Interviewer: The target is a glycosyl transferase family 28 C-terminal domain-containing protein from Haloarculaceae, with this sequence: MMFVTVGTRPDGFDRLIRQLDSIAVDFDEPIRAQIGAGEYVPENVEWFRFTSEEEIHELYRTATVVIAHAGAGTLLTALSYGKPIVILPRREQHGDHNDDHQTELANALSERAEVFVVHNASELQRAMQKARSITVKSGSEDNSLARFLNGYIEDIDA

The starting design is an 84-residue minibinder: SLIKYLRIPVEGLKAFKNLKTYKIILDNLIEELEDPIDEALEDPEVAKNYSFMQAGKETKEDVLEYKEIVREVKEAVIEWFKQQ

Where does it sit?

Designer: Binder helices 1, 2 and 5 cover a largely hydrophobic surface, including target Leu76, Leu109, Leu145 and Tyr152. All structures and outcomes here are computed, not measured.

Interviewer: The first round tries L13Q/K14H in helix 1. What happens?

Designer: Predicted binding is weaker. Binder Leu13 packs against target Leu76 and Leu145, whereas glutamine keeps only the backbone hydrogen bond to target Asn143. Position 14 shifts from target Ala146 to Gly139. Lost hydrophobic packing is a likely cause, though the mutations aren't separated.

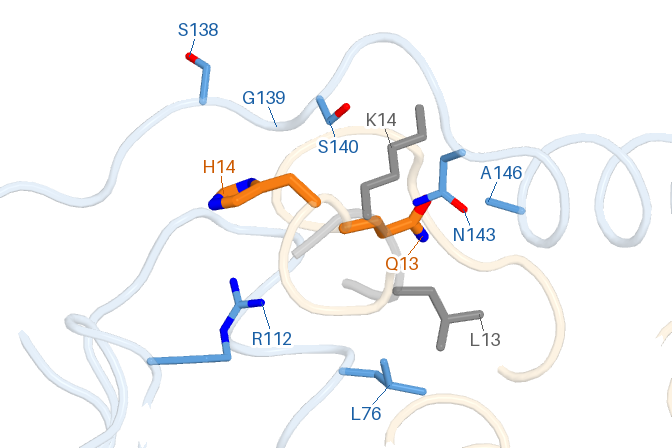
L13Q/K14H is shown near target Leu76, Gly139, Asn143 and Ala146, with old side chains gray, new ones orange and target residues blue. The close-ups each come from a single predicted structure, whose polar contacts are dashed; the text goes by what most predictions agree on, which may be fewer bonds.

Interviewer: What about A15Q/E32W, in helices 1 and 2?

Designer: That is computed to be highly unfavorable, and no reliable bound arrangement emerges. Originally, binder Ala15 lies against target Arg112, while binder Glu32 hydrogen-bonds to the backbone of target Ala72 and Gly73. Either larger residue might crowd its site, and tryptophan cannot accept those hydrogen bonds.

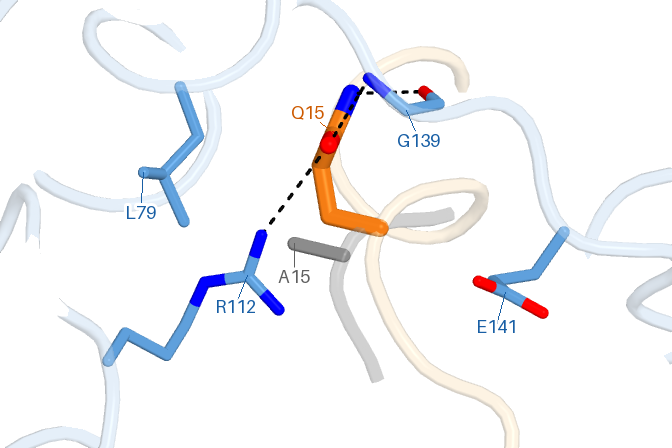
A15Q is shown with target Leu79, Arg112 and Glu141.

Interviewer: And V10L/F16N?

Designer: The pair is predicted to destabilize the complex. Binder Phe16, in the loop after helix 1, rests on target Leu79, Leu109 and Arg112; small, polar asparagine only grazes the last two. Leucine at 10 keeps target Leu149 but loses Ala146 and Asn150. Both losses could matter.

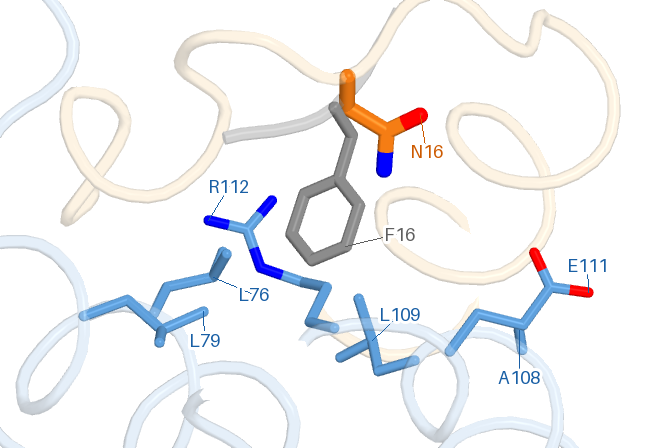
F16N is shown with target Leu79, Leu109 and Arg112.

Interviewer: What does K60E/E72K do in helix 5?

Designer: Predicted binding is stronger, so both mutations carry forward. Position 60 has no stable target contact either way. Position 72 exchanges a backbone hydrogen bond to target Tyr152 for packing against Ile156. Lysine may suit the acidic end of that target helix, but the contacts don't establish why the pair helps.

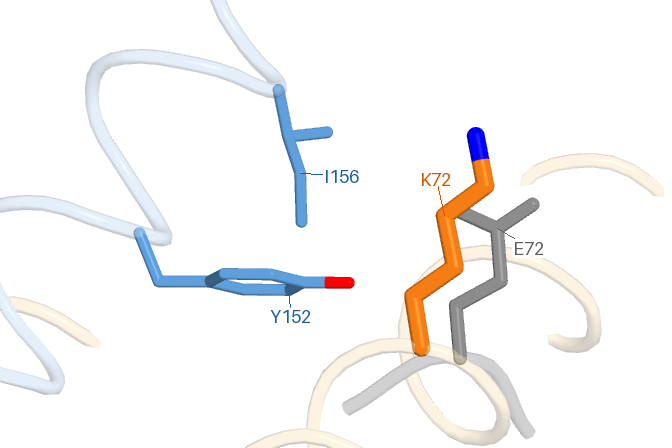
E72K is shown with target Tyr152 and Ile156.

Interviewer: How does S1R/I69W compare with that design?

Designer: It is predicted to be very harmful. Neither residue at the binder's N-terminus engages the target steadily. In helix 5, tryptophan presses on target Ile156, which isoleucine only brushed, while binder Ile3 loses target Ile153 and Ile156. The bulky ring may displace helix 1.

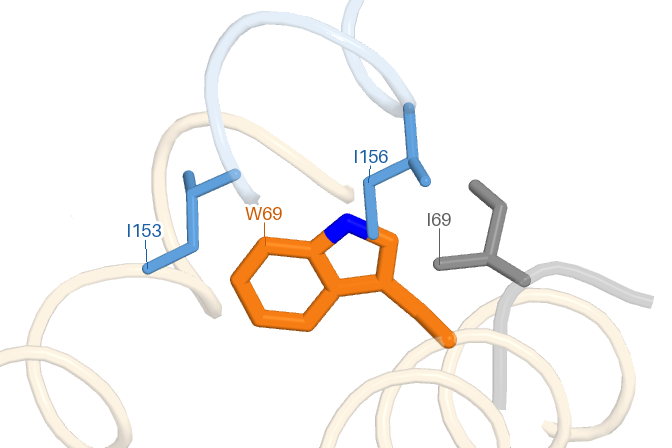
I69W is shown with target Ile153 and Ile156.

Interviewer: And Y22Q/K57I?

Designer: This is computed to be favorable and becomes the best design so far. In helix 2, glutamine keeps tyrosine's packing on target Leu145 but drops its hydrogen bond to Asn143. Loop position 57 stays clear of the target. Binder Leu26 now reaches target Leu149, and binder Phe81 reaches Leu145, so the helices may settle more snugly.

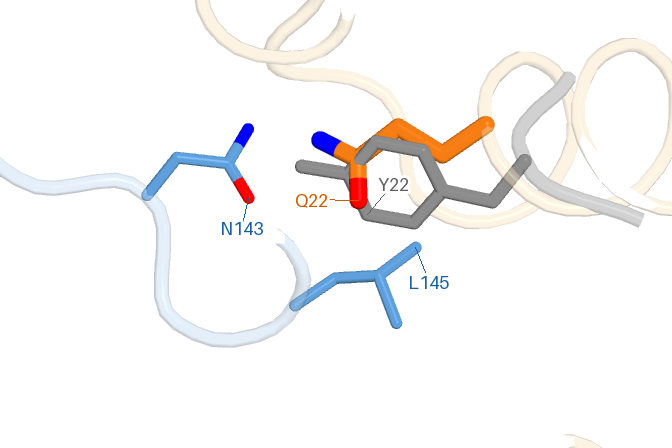
Y22Q is shown with target Asn143 and Leu145.

Interviewer: What comes of V77D/F81M in helix 5?

Designer: Predicted binding is weaker. Binder Val77 skims target Leu149 and binder Phe81 leans on target Leu145; neither replacement holds a contact. A charge beside these leucines is probably costly, as may be losing the ring.

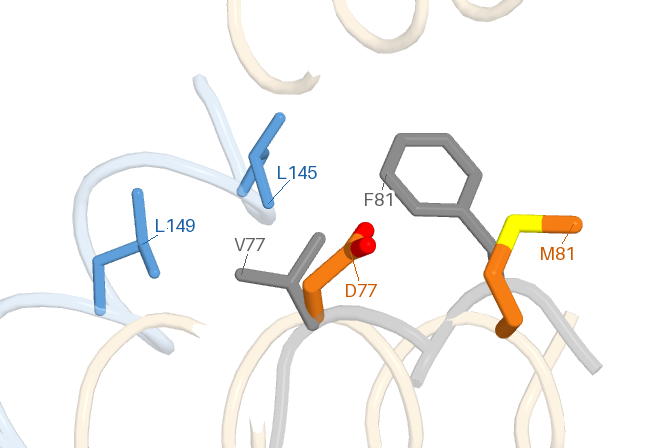
V77D/F81M is shown with target Leu145 and Leu149.

Interviewer: What about V10A/E31L?

Designer: It is predicted to be harmless, with no clear gain, so it isn't kept. Alanine still reaches target Ala146 and Leu149, suggesting a small side chain suffices there. Leucine in helix 2 adds contact with target His101, though opposing effects could cancel.

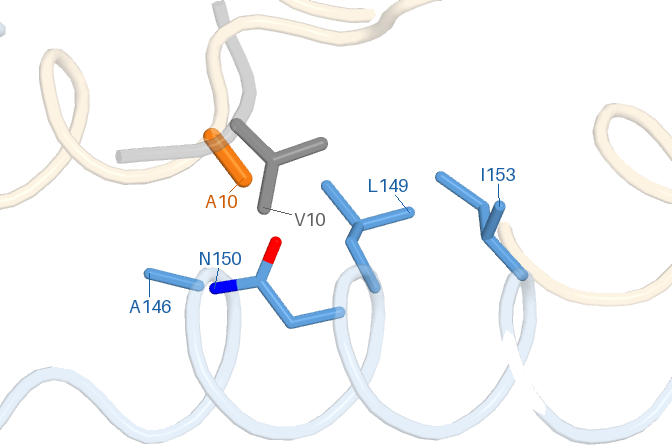
V10A is shown with target Ala146 and Leu149.

Interviewer: And P9A alone?

Designer: P9A is predicted to stabilize the complex, and it carries forward. Both residues touch target Leu76, so that contact doesn't explain the gain. Proline lacks the backbone NH that helices use for hydrogen bonding, and replacing it may let helix 1 sit better. Binder Leu6 gains target Ile153, and binder Glu11 gains target Ser80.

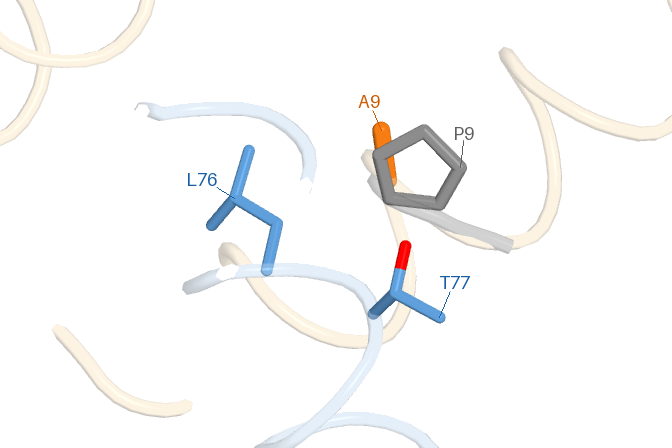
P9A is shown with target Leu76 and Thr77.

Interviewer: What does F16K do?

Designer: It is computed to be unfavorable. Binder Phe16 now nestles among target Leu75, Leu79, Leu109, Glu111 and Arg112. Lysine retains only Arg112, bringing like charges together. Alongside the asparagine result, this suggests the pocket needs a large nonpolar group.

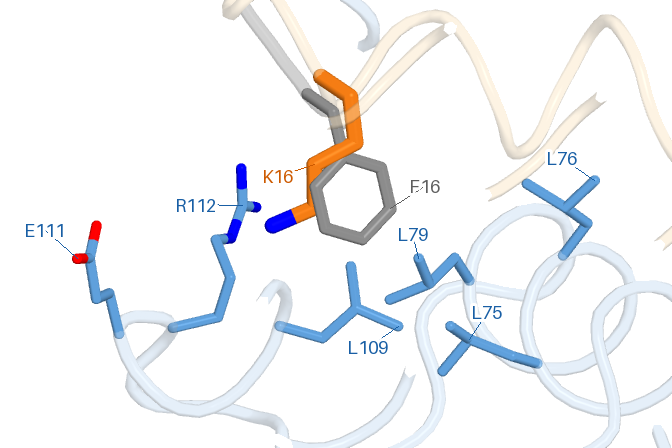
F16K is shown with target Leu75, Leu79, Leu109 and Arg112.

Interviewer: How about R7Y/K17H?

Designer: Predicted binding is essentially unchanged, and neither is kept. In helix 1, arginine's salt bridge to target Asp157 gives way to tyrosine packing on Ile153 and hydrogen-bonding to the Glu154 backbone. Loop position 17 loses its backbone hydrogen bond to target Glu111. Gains and losses may balance.

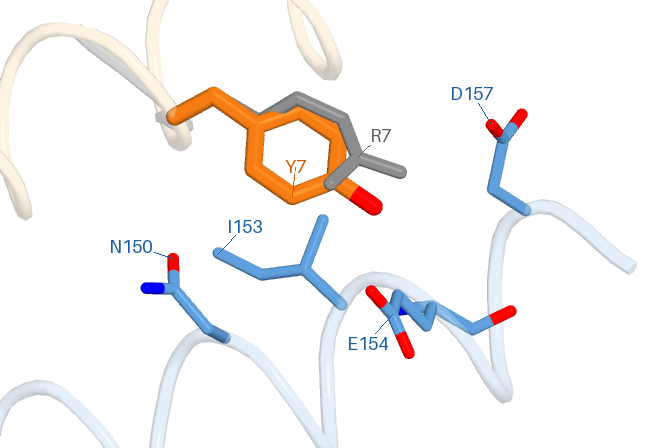
R7Y is shown with target Ile153, Glu154 and Asp157.

Interviewer: And K4N, in helix 1?

Designer: It is computed to be neutral and is left out. Lysine only grazes target Glu53 and His57, and asparagine grazes Glu53, so the positive charge seems to contribute little.

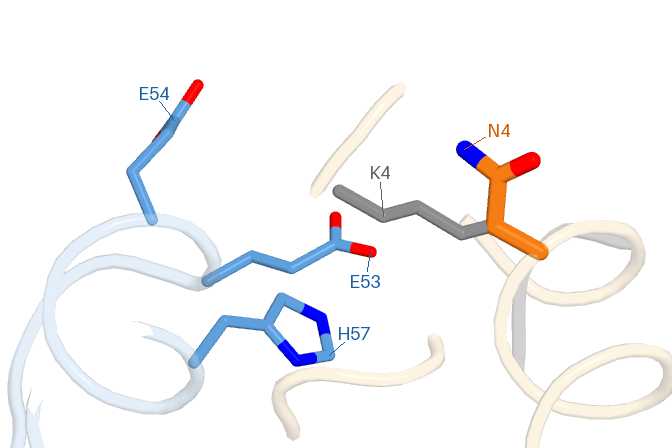
K4N is shown with target Glu53 and His57.

Interviewer: What happens with K72E/V73F in helix 5?

Designer: The pair is predicted to be harmless but no better, so it isn't adopted. Both positions leave target Tyr152: glutamate meets Ile156, and phenylalanine meets Leu149 and Ile153. Either the ring compensates for losing lysine, or lysine mattered little in the earlier gain.

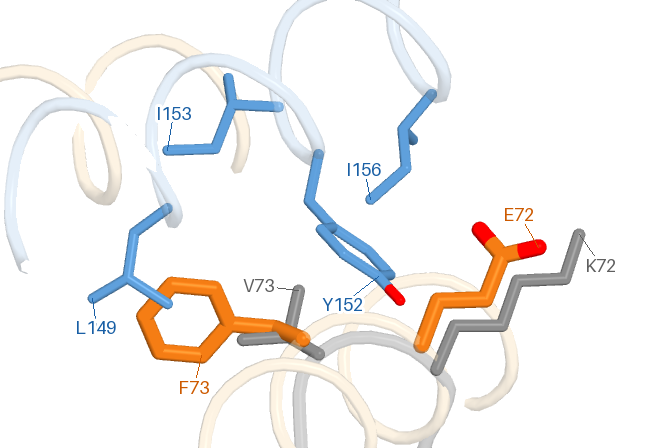
K72E/V73F is shown with target Leu149, Tyr152, Ile153 and Ile156.

Interviewer: And Y5A/L6F, in helix 1?

Designer: That is predicted to be harmful. Alanine gives up tyrosine's light contact with target Gly73, Thr74 and Thr77, while phenylalanine meets target Ile153 just as leucine did. Binder Asn49, Ser51 and Gln54 also lose contacts around target Phe50 to Glu53, hinting at a wider shift.

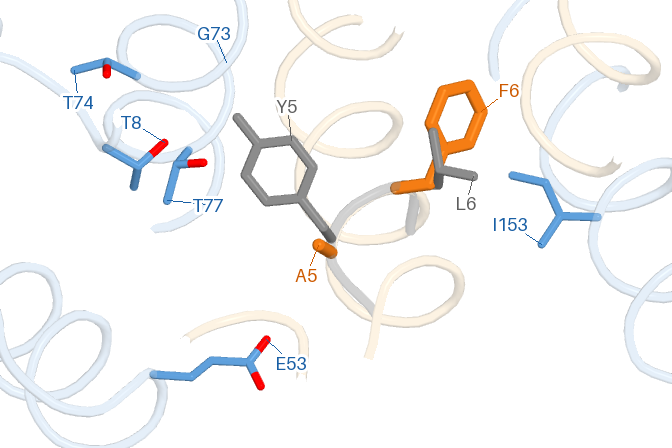
Y5A/L6F is shown with target Gly73, Thr74, Thr77 and Ile153.

Interviewer: What does K4D/F81G give?

Designer: Weaker predicted binding. Aspartate puts negative charge near target Glu53, which the tolerated asparagine didn't. Glycine removes packing on target Leu145 and may loosen helix 5. Both rounds replacing binder Phe81 lose ground, but each includes another suspect mutation.

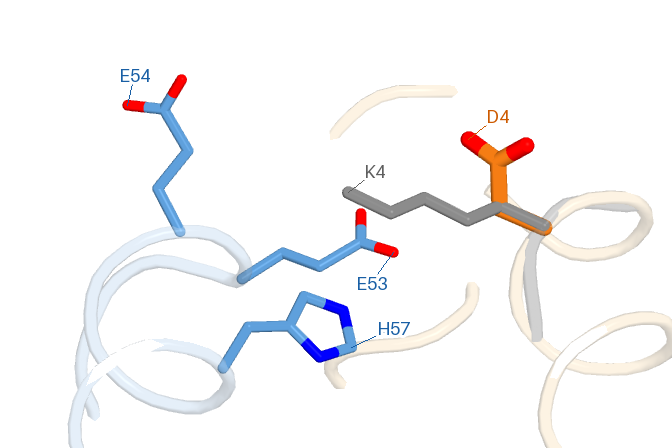
K4D is shown with target Glu53, Glu54 and His57.

Interviewer: And L13R/N28L?

Designer: It is predicted to destabilize the complex severely, leaving no trustworthy pose. Binder Leu13 sits between target Leu76 and Leu145, and binder Asn28, in helix 2, touches target Leu105. Burying arginine is the likelier problem, consistent with the glutamine round, although N28L may contribute.

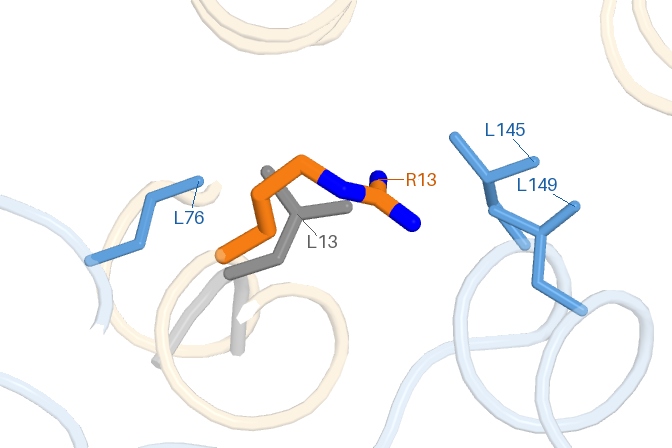
L13R is shown with target Leu76, Leu145 and Leu149.

Interviewer: What about A9F?

Designer: Predicted binding stays about the same, so alanine remains. The ring keeps target Leu76 and adds Gly73 without benefit. Since such different sizes perform alike, the earlier gain probably comes from removing proline.

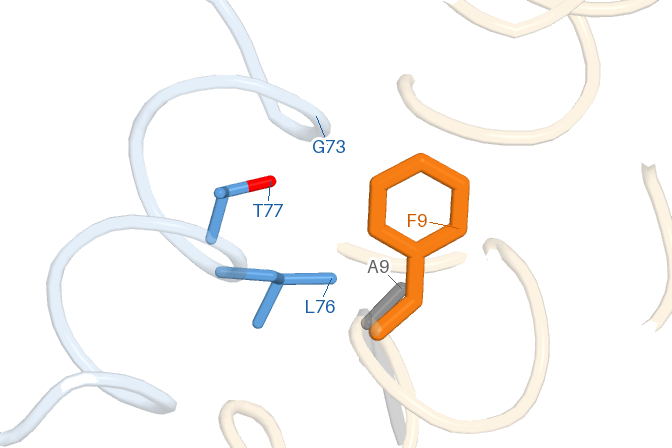
A9F is shown with target Gly73, Leu76 and Thr77.

Interviewer: Which design is best overall?

Designer: The one carrying P9A/Y22Q/K57I/K60E/E72K, with a confidently modelled interface and much stronger predicted binding than the start: SLIKYLRIAVEGLKAFKNLKTQKIILDNLIEELEDPIDEALEDPEVAKNYSFMQAGIETEEDVLEYKEIVRKVKEAVIEWFKQQ

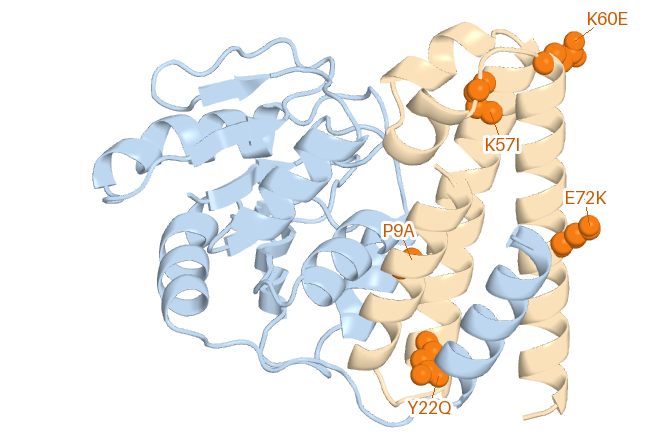
The final complex is shown with the target pale blue, the binder pale orange and mutated side chains as orange spheres.

Interviewer: So what does this target want from a binder?

Designer: The predictions favor nonpolar cover for its exposed leucines. The clearest case is binder Phe16, in the pocket of target Leu75, Leu79 and Leu109. Leucine at 13, bridging target Leu76 and Leu145, and phenylalanine at 81, against Leu145, also look valuable, though the evidence comes from paired mutations. Binder Ile25, Leu26 and Trp80 extend that surface but go untested.

At binder position 9, the predictions prefer a residue other than proline, and position 10 tolerates alanine. They favor keeping small Ala15 and the hydrogen-bonding Glu32, while the rim charges at 4, 7 and 17 appear replaceable. They disfavor polar or charged side chains at 13 and 16 and, less certainly, aspartate at 4 or 77 and tryptophan at 69.